The target was a ligand-binding SRPBCC domain-containing protein from Actinomycetes.

Target sequence: MSHPVIVEHSSIAAAEPTDVWTRITDPAGINDELSPLLAMRMPRRMRGTTVDRVPVGEPLGKAPLLLFGVLPVDYDALTIAELEPGRRFHEKSTMLTMHRWEHERTLTAAGPGRTRVHDRLTMELRAPLARLPYGHELARRIVTGLFEHRHRRLARHFAGVVCS

Starting minibinder sequence: DKEMRALIAEAKKVARKKGVDPKRVLAALKALSMIAFPDVTLEDVGYSEDMSDDEFLVRFYRAMKRKGKGRFFLHFMKFIIALMDSDDDN

Folding the sequences together gives this model.
Amino acid sequence: MSHPVIVEHSSIAAAEPTDVWTRITDPAGINDELSPLLAMRMPRRMRGTTVDRVPVGEPLGKAPLLLFGVLPVDYDALTIAELEPGRRFHEKSTMLTMHRWEHERTLTAAGPGRTRVHDRLTMELRAPLARLPYGHELARRIVTGLFEHRHRRLARHFAGVVCS
Amino acid sequence: DKEMRALIAEAKKVARKKGVDPKRVLAALKALSMIAFPDVTLEDVGYSEDMSDDEFLVRFYRAMKRKGKGRFFLHFMKFIIALMDSDDDN
Repeated sequence: MSHPVIVEHSSIAAAEPTDVWTRITDPAGINDELSPLLAMRMPRRMRGTTVDRVPVGEPLGKAPLLLFGVLPVDYDALTIAELEPGRRFHEKSTMLTMHRWEHERTLTAAGPGRTRVHDRLTMELRAPLARLPYGHELARRIVTGLFEHRHRRLARHFAGVVCS
Repeated sequence: DKEMRALIAEAKKVARKKGVDPKRVLAALKALSMIAFPDVTLEDVGYSEDMSDDEFLVRFYRAMKRKGKGRFFLHFMKFIIALMDSDDDN
């Protein structure tokens, strides 16, 4: 029986939706969200471009995930399955550790200079990790913690921009 | 503490096998522990700026034990070590 793990998180960024969109689709912004815990090396097909300008529905290649920027612990075999520019993307990917990884990020205007950022993660672990004691619960906690971290980083970024 | 120290040693061994500085791997484990278990505070750990990452992880485990979650933290360490040791030549 396949039992996907689903994680959701929302927060408010102190910026207009278009500014938030520009940040979250830029590889530098994505890596700032992950820093210092993880670094993602963008695949060749994303070099010199942004998430919202890649071919929709086409595999972009494997993006290694480096723990603390140095230890490869996984990869994201990226596909952007759906894209609503300025508003939403839906990644449907595979990973070394997961045969199903989905990440949907949606932006909603939340008043002047405020944007709600909502993430929905759906994952199904591959058998080696799924068989570990508490494997699904640990994956849920790690992904929850990671996305809470990402949201704090993103909010901090825009709080600094507002002050300057 | 004996089990936690063995897991720290295993993490270092896997780091060396993968050609990565064990000190950087321990720093990453410290950060990941705080992200995965935000209810354990730096005060719970008795953190000081000169605390080694080895000692931090042992104290983090002790704090988890005081919260009734010591065994869960050991499984967390095992989970992360398995991730580090994964073969990605696919």

All structures and effects described here were predicted computationally, and none was measured in an experiment.

The first variant changed binder leucine 32 to phenylalanine and phenylalanine 76 to methionine. It was a far poorer predicted binder than the starting design, which remained the current lead. Leu32, in helix 2, had rested against target Leu37, and Phe76, in helix 4, against target Leu138 and Ile142. The variant could not be placed reliably on the target. Both replacements were hydrophobic, suggesting that shape mattered at one or both sites.

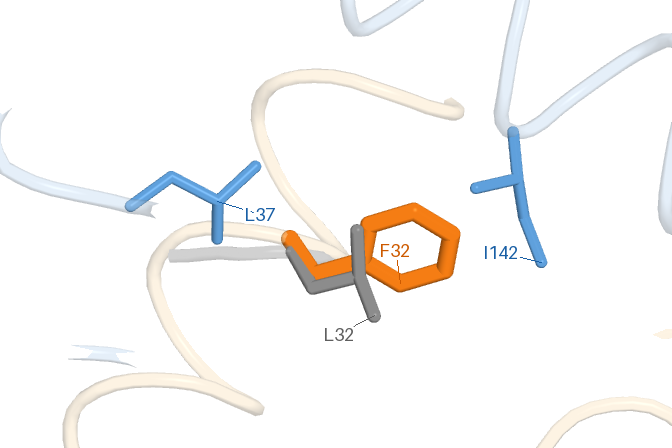
Binder leucine 32 to phenylalanine, overlaid on the earlier complex near target Leu37 and Ile142, with the old side chain gray, the new one orange and target residues blue. Throughout, dashed lines are the polar contacts of just the one model drawn; only those that persist from model to model count as bonds in the text.

Binder histidine 75 to phenylalanine was next combined with methionine 84 to aspartate, and the predicted effect was strongly negative. In helix 4, His75 had lain against target loop residues Pro133 and Tyr134, while Met84 met Leu71 on a target strand. No dependable binding mode emerged. Placing a carboxylate beside a leucine was a plausible cost, although the loss of the polar histidine ring may also have contributed.

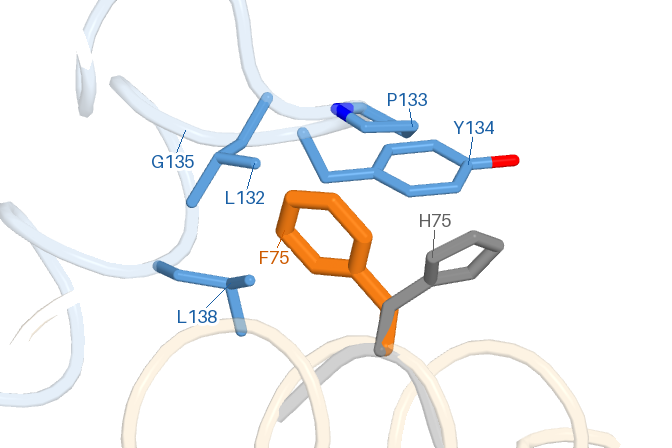
Binder histidine 75 to phenylalanine, superimposed on the earlier complex, with target Leu132, Pro133, Tyr134, Gly135 and Leu138.

A variant carrying alanine 31 to arginine and phenylalanine 79 to leucine outperformed the current lead in silico by a wide margin. In binder helix 2, Ala31 had touched target Phe68, whereas Arg31 reached target Pro36. In helix 4, Phe79 had contacted target Leu129, Gly135, Leu138, Ala139 and Ile142, of which Leu79 kept Leu129 and Leu138. Leucine may have fitted this helical surface more easily, or the long arginine may have added useful packing. Their contributions were not separated, and both were carried forward.

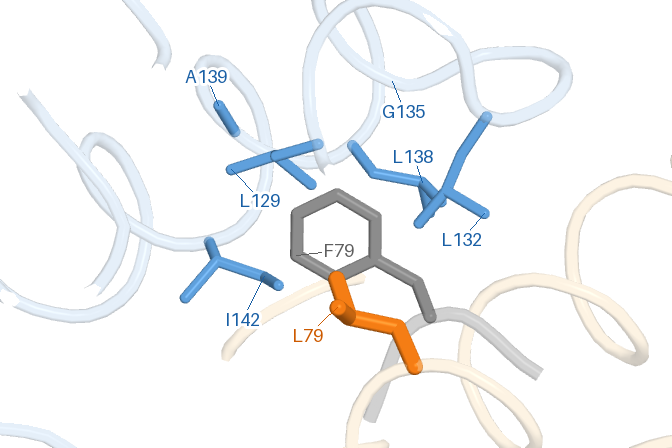
Binder phenylalanine 79 to leucine among target Leu129, Leu132, Gly135, Leu138, Ala139 and Ile142.

On this new background, mutating lysine 69 to histidine and phenylalanine 72 to serine gave a much poorer predicted binder. Both lay in binder helix 4, where Lys69 had been near the similarly charged target Arg141, and Phe72 had covered target Tyr134, Glu137, Leu138 and Arg141. The variant's position on the target was uncertain. Any relief of charge repulsion was perhaps outweighed by leaving a small polar serine at a packing site.

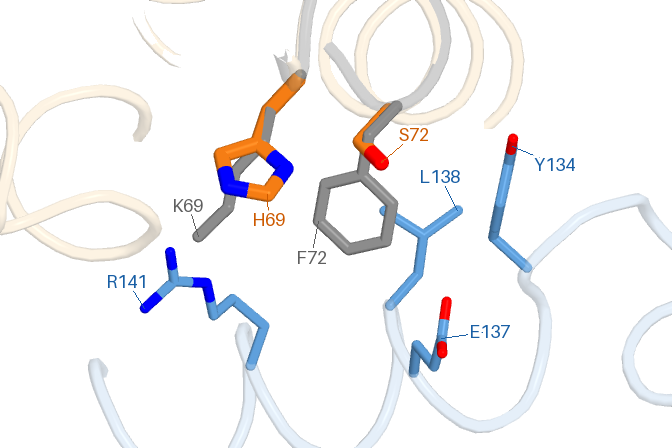
Binder phenylalanine 72 to serine and lysine 69 to histidine, overlaid on the earlier complex beside target Tyr134, Glu137, Leu138 and Arg141.

With isoleucine 35 changed to lysine and phenylalanine 76 to tryptophan, the binder underperformed severely in silico. Its Ile35, in helix 2, had nestled against target Leu37, Gly145 and His149, and its Phe76 against target Leu138 and Ile142. No trustworthy complex was obtained. Lysine would bring charge into a largely nonpolar contact and tryptophan would demand extra room, so either could have disrupted the fit.

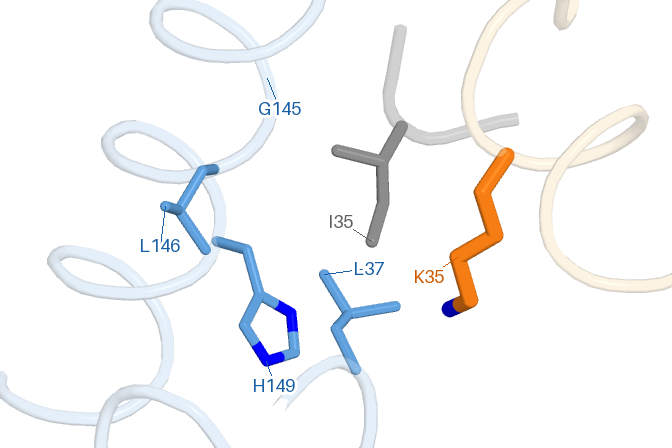
Binder isoleucine 35 to lysine, with target Leu37, Gly145, Leu146 and His149.

The single mutation of alanine 28 to leucine had a large negative predicted effect. The methyl group of Ala28, on binder helix 2, had sat against target Leu67 and Phe68, and with leucine there the binder had no well-defined placement. Because these neighbours were hydrophobic, size was a likelier problem than polarity: the helix probably approached the target too closely to accommodate leucine.

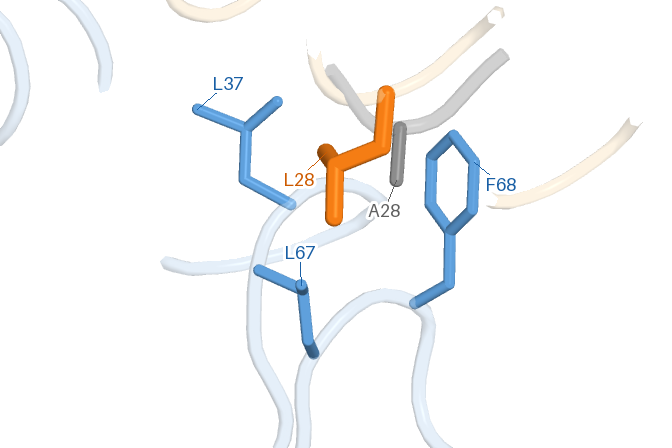
Binder alanine 28 to leucine near target Leu37, Leu67 and Phe68.

The next variant paired leucine 83 to methionine with aspartate 89 to arginine, and it greatly underperformed the current lead in silico. Binder Leu83, in helix 4, had contacted target Val73 and Thr97, while Asp89, in the binder's tail, only grazed target Pro72. The modelled complex was too uncertain to yield new contacts, and the old ones did not readily explain so large a loss.

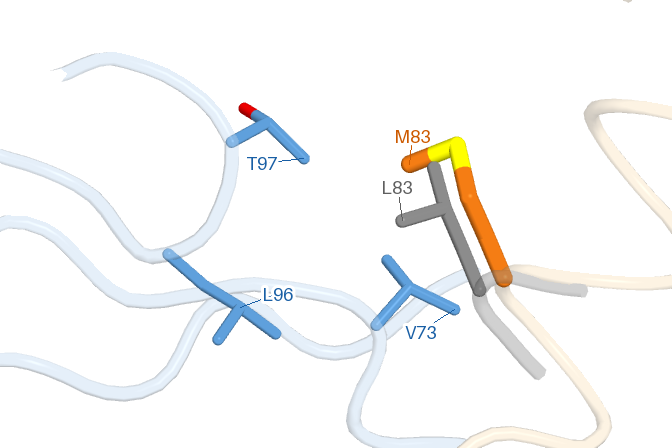
Binder leucine 83 to methionine beside target Val73, Leu96 and Thr97.

Changing phenylalanine 72 to valine, on its own, produced a far better predicted binder. Val72 retained the contacts with target Tyr134 and Glu137 and gave up those with Leu138 and Arg141. Nearby, binder Lys69 gained a salt bridge to target Glu137, and binder Arg71 settled against target Tyr134. A compact nonpolar side chain may have let this part of helix 4 seat better and brought its neighbours into play. This variant became the current lead.

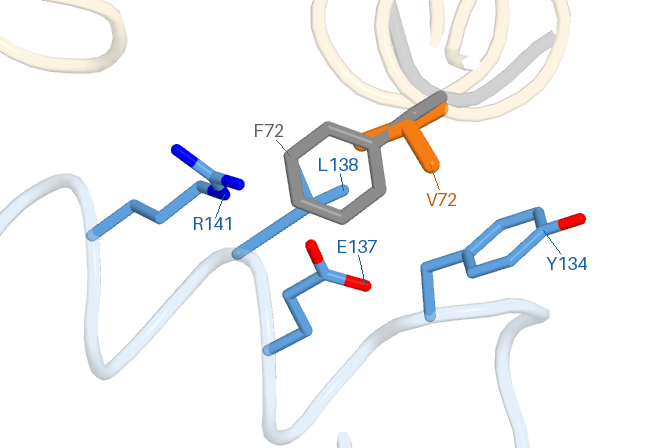
Binder phenylalanine 72 to valine, with target Tyr134, Glu137, Leu138 and Arg141.

Isoleucine 35 to serine and phenylalanine 37 to glutamate were then introduced together, with a sharply negative predicted effect. Binder Ile35 had engaged target Leu37, Gly145 and His149, and Phe37, in the loop after helix 2, had leaned on target Arg141. Although glutamate could in principle pair with that arginine, no convincing arrangement was found. The loss of hydrophobic surface at one or both positions was a likely cause.

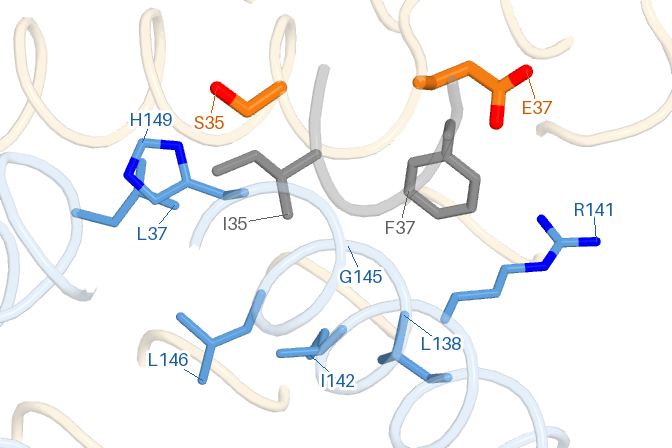
Binder isoleucine 35 to serine and phenylalanine 37 to glutamate, with target Leu37, Leu138, Arg141, Ile142, Gly145, Leu146 and His149.

Mutation of alanine 28 to glycine and histidine 75 to glycine yielded a much poorer predicted binder. Where binder Ala28 had met target Leu67 and Phe68, Gly28 merely brushed Phe68. Binder Gly75 lost the histidine's packing against target Pro133 and Tyr134, making only faint contact with Tyr134 and Leu138. A new contact between binder Leu83 and target Thr97 did not compensate. Lost packing or glycine's tendency to loosen helices could have been responsible, but the effect could not be assigned to either site from this pair.

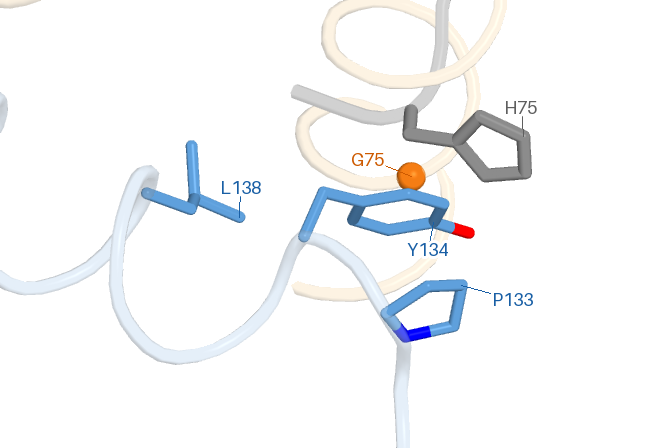
Binder histidine 75 to glycine near target Pro133, Tyr134 and Leu138.

Alanine 28 to leucine was tried again, now in the binder containing Val72, and it underperformed heavily in silico. Ala28 had still been tucked against target Leu67 and Phe68, and its enlargement again left the complex unresolved. The same result on two backgrounds strengthened the inference that this position had little spare room.

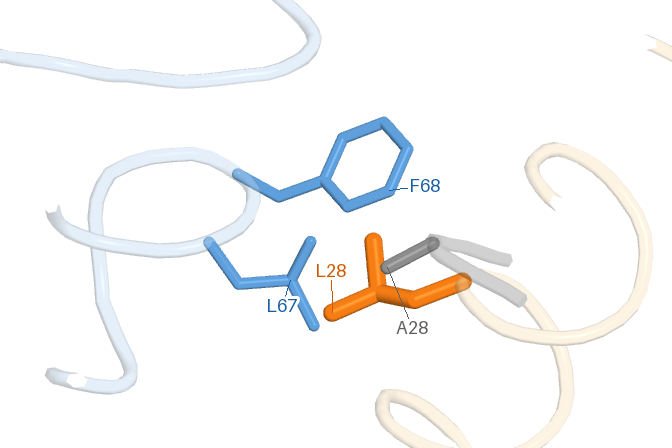
Binder alanine 28 to leucine beside target Leu67 and Phe68.

For arginine 24 to phenylalanine together with asparagine 90 to valine, the predicted effect was roughly neutral. Arg24, in binder helix 2, had hydrogen-bonded to the backbone of target Phe68 and lain against Val70, whereas Phe24 only skimmed Phe68. At the binder's C terminus, Val90 met target Pro64 and Tyr75, where Asn90 had lacked a stable partner. Binder Val72 also lost contact with target Glu137. Gains and losses may have cancelled, and neither mutation was kept.

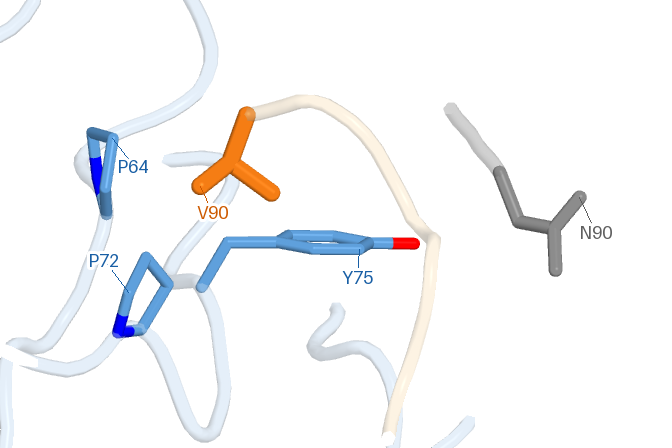
Binder asparagine 90 to valine, with the earlier binder overlaid on the new complex near target Pro64, Pro72 and Tyr75.

A variant with leucine 32 changed to tyrosine and phenylalanine 37 to glutamine proved a far poorer predicted binder. In the current lead, these binder residues contacted target Leu37 and Arg141, respectively, but their replacements could not be located with confidence. Both variants with an aromatic ring at position 32 had thus fared badly, as had both with a polar residue at 37. This suggested crowding at the former and lost packing at the latter, though neither position was mutated alone.

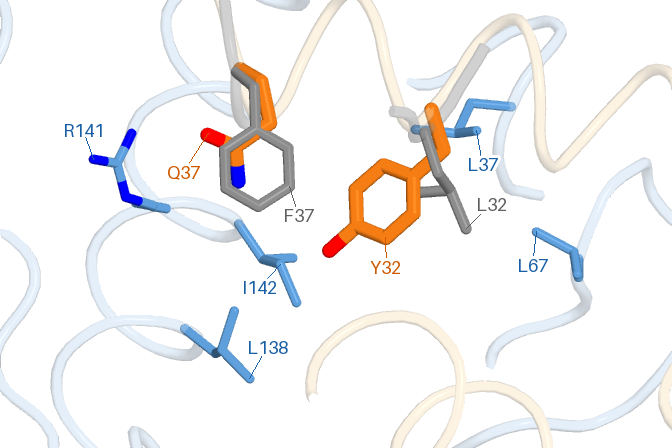
Binder leucine 32 to tyrosine and phenylalanine 37 to glutamine, superimposed on the earlier complex with target Leu37, Leu67, Leu138, Arg141 and Ile142.

Combining leucine 79 to lysine with aspartate 88 to glutamate had a strongly negative predicted effect. Binder Leu79 had sat against target Leu129 and Leu138, but Lys79 made no lasting contact, and the binder lay differently on the target. In its tail, Glu88 formed a salt bridge with target Lys62, where Asp88 had only brushed target Tyr75. The new ion pair probably could not offset the cost of placing a charge at a hydrophobic site.

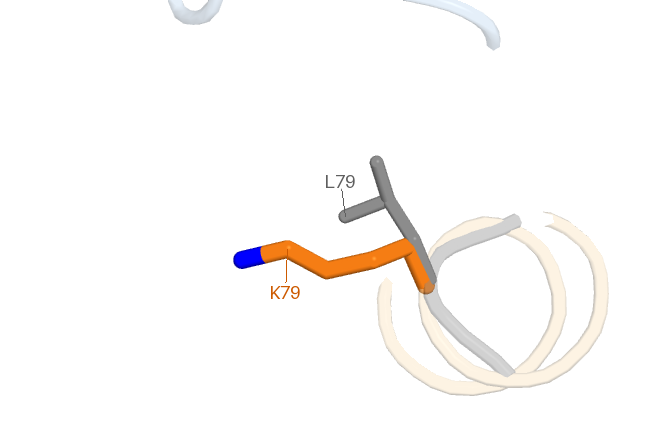
Binder leucine 79 to lysine, with the earlier binder overlaid on the new complex and no target residue near enough to be drawn.

When alanine 28 to glycine was paired with alanine 36 to valine, the variant outperformed the current lead in silico. Binder Gly28 again gave up packing against target Leu67 and scarcely reached Phe68. Further along helix 2, Val36 kept the alanine's contact with target Ile142 and added Arg141. Binder Leu29 and Leu32 both gained contact with target Phe68, and Leu32 left target Leu37. Valine may have filled spare space while glycine allowed the helix to shift. Both mutations were carried forward. Since Gly28 was tolerated here, the earlier double-glycine result may have owed more to the loss of binder His75.

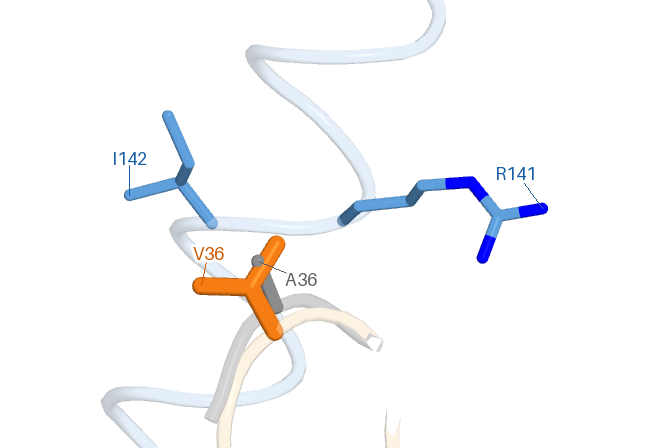
Binder alanine 36 to valine beside target Arg141 and Ile142.

Mutating phenylalanine 37 to leucine and aspartate 88 to methionine gave a predicted binder about equal to the current lead. Binder Leu37 preserved the contact with target Arg141. In the tail, Met88 spread across target Pro72, Val73, Asp74, Tyr75 and Leu96, where Asp88 had hardly touched Pro72. However, binder Lys69 lost its salt bridge to target Glu137, binder Val72 parted from the same glutamate, and binder Phe76 from target Ile142. These losses may have balanced the added packing, and the mutations were not retained.

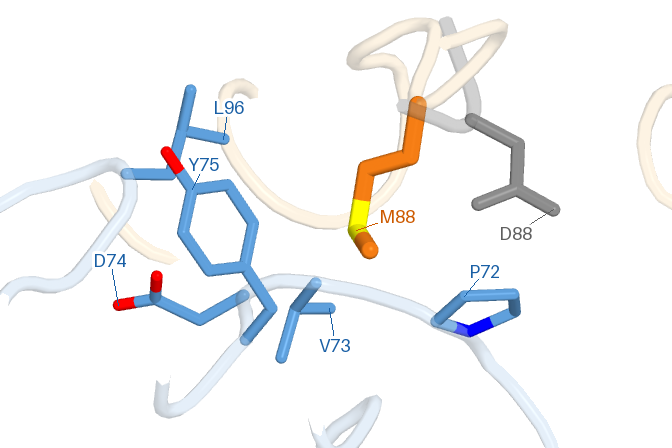
Binder aspartate 88 to methionine, with target Pro72, Val73, Asp74, Tyr75 and Leu96.

The best design overall carried alanine 28 to glycine, alanine 31 to arginine, alanine 36 to valine, phenylalanine 72 to valine and phenylalanine 79 to leucine. It far outperformed the starting design in silico, and its interface was predicted with confidence.

Final minibinder sequence: DKEMRALIAEAKKVARKKGVDPKRVLAGLKRLSMIVFPDVTLEDVGYSEDMSDDEFLVRFYRAMKRKGKGRVFLHFMKLIIALMDSDDDN

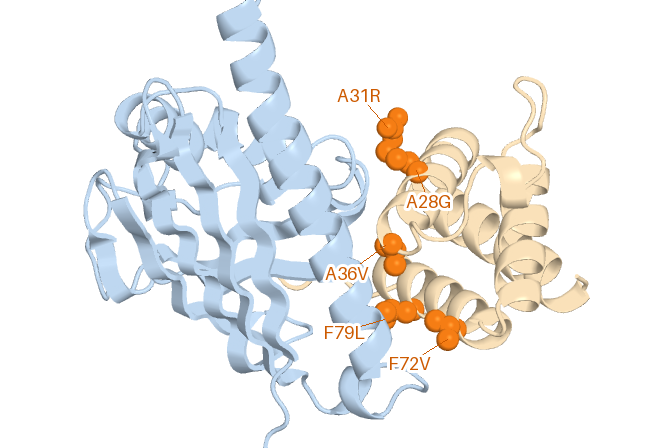
The whole final complex, with the target pale blue, the binder pale orange and side chains that differ from the start as orange spheres.

Taken together, the predictions favored a mostly hydrophobic face on binder helices 2 and 4, with side chains sized to fit. On helix 2, this meant glycine or alanine at 28, Leu29 and Leu32 against target Phe68, and Arg31 against target Pro36 and Leu37. It also meant Ile35 against target Leu37, Gly145 and His149, Val36 against target Arg141 and Ile142, and a nonpolar residue at loop position 37. On helix 4, the favored set was a compact Val72 against target Tyr134 and Glu137, His75 against target Pro133 and Tyr134, and Phe76 and Leu79 over the patch formed by target Leu129, Leu138 and Ile142. Binder Leu83 and Met84 covered the target strand residues Leu67, Leu71 and Val73. Polar support came from binder Lys69 pairing with target Glu137, and from binder Arg24 bonding to the backbone of target Phe68.

The predictions most directly disfavored bulk, namely leucine at binder position 28 and phenylalanine rather than valine at 72. Paired mutations argued, less conclusively, against charged or polar residues at 35, 37, 72, 79 and 84, aromatic rings at 32, and replacing His75, Phe76 or Leu83. Variants that added contacts through the binder's tail brought no net predicted gain.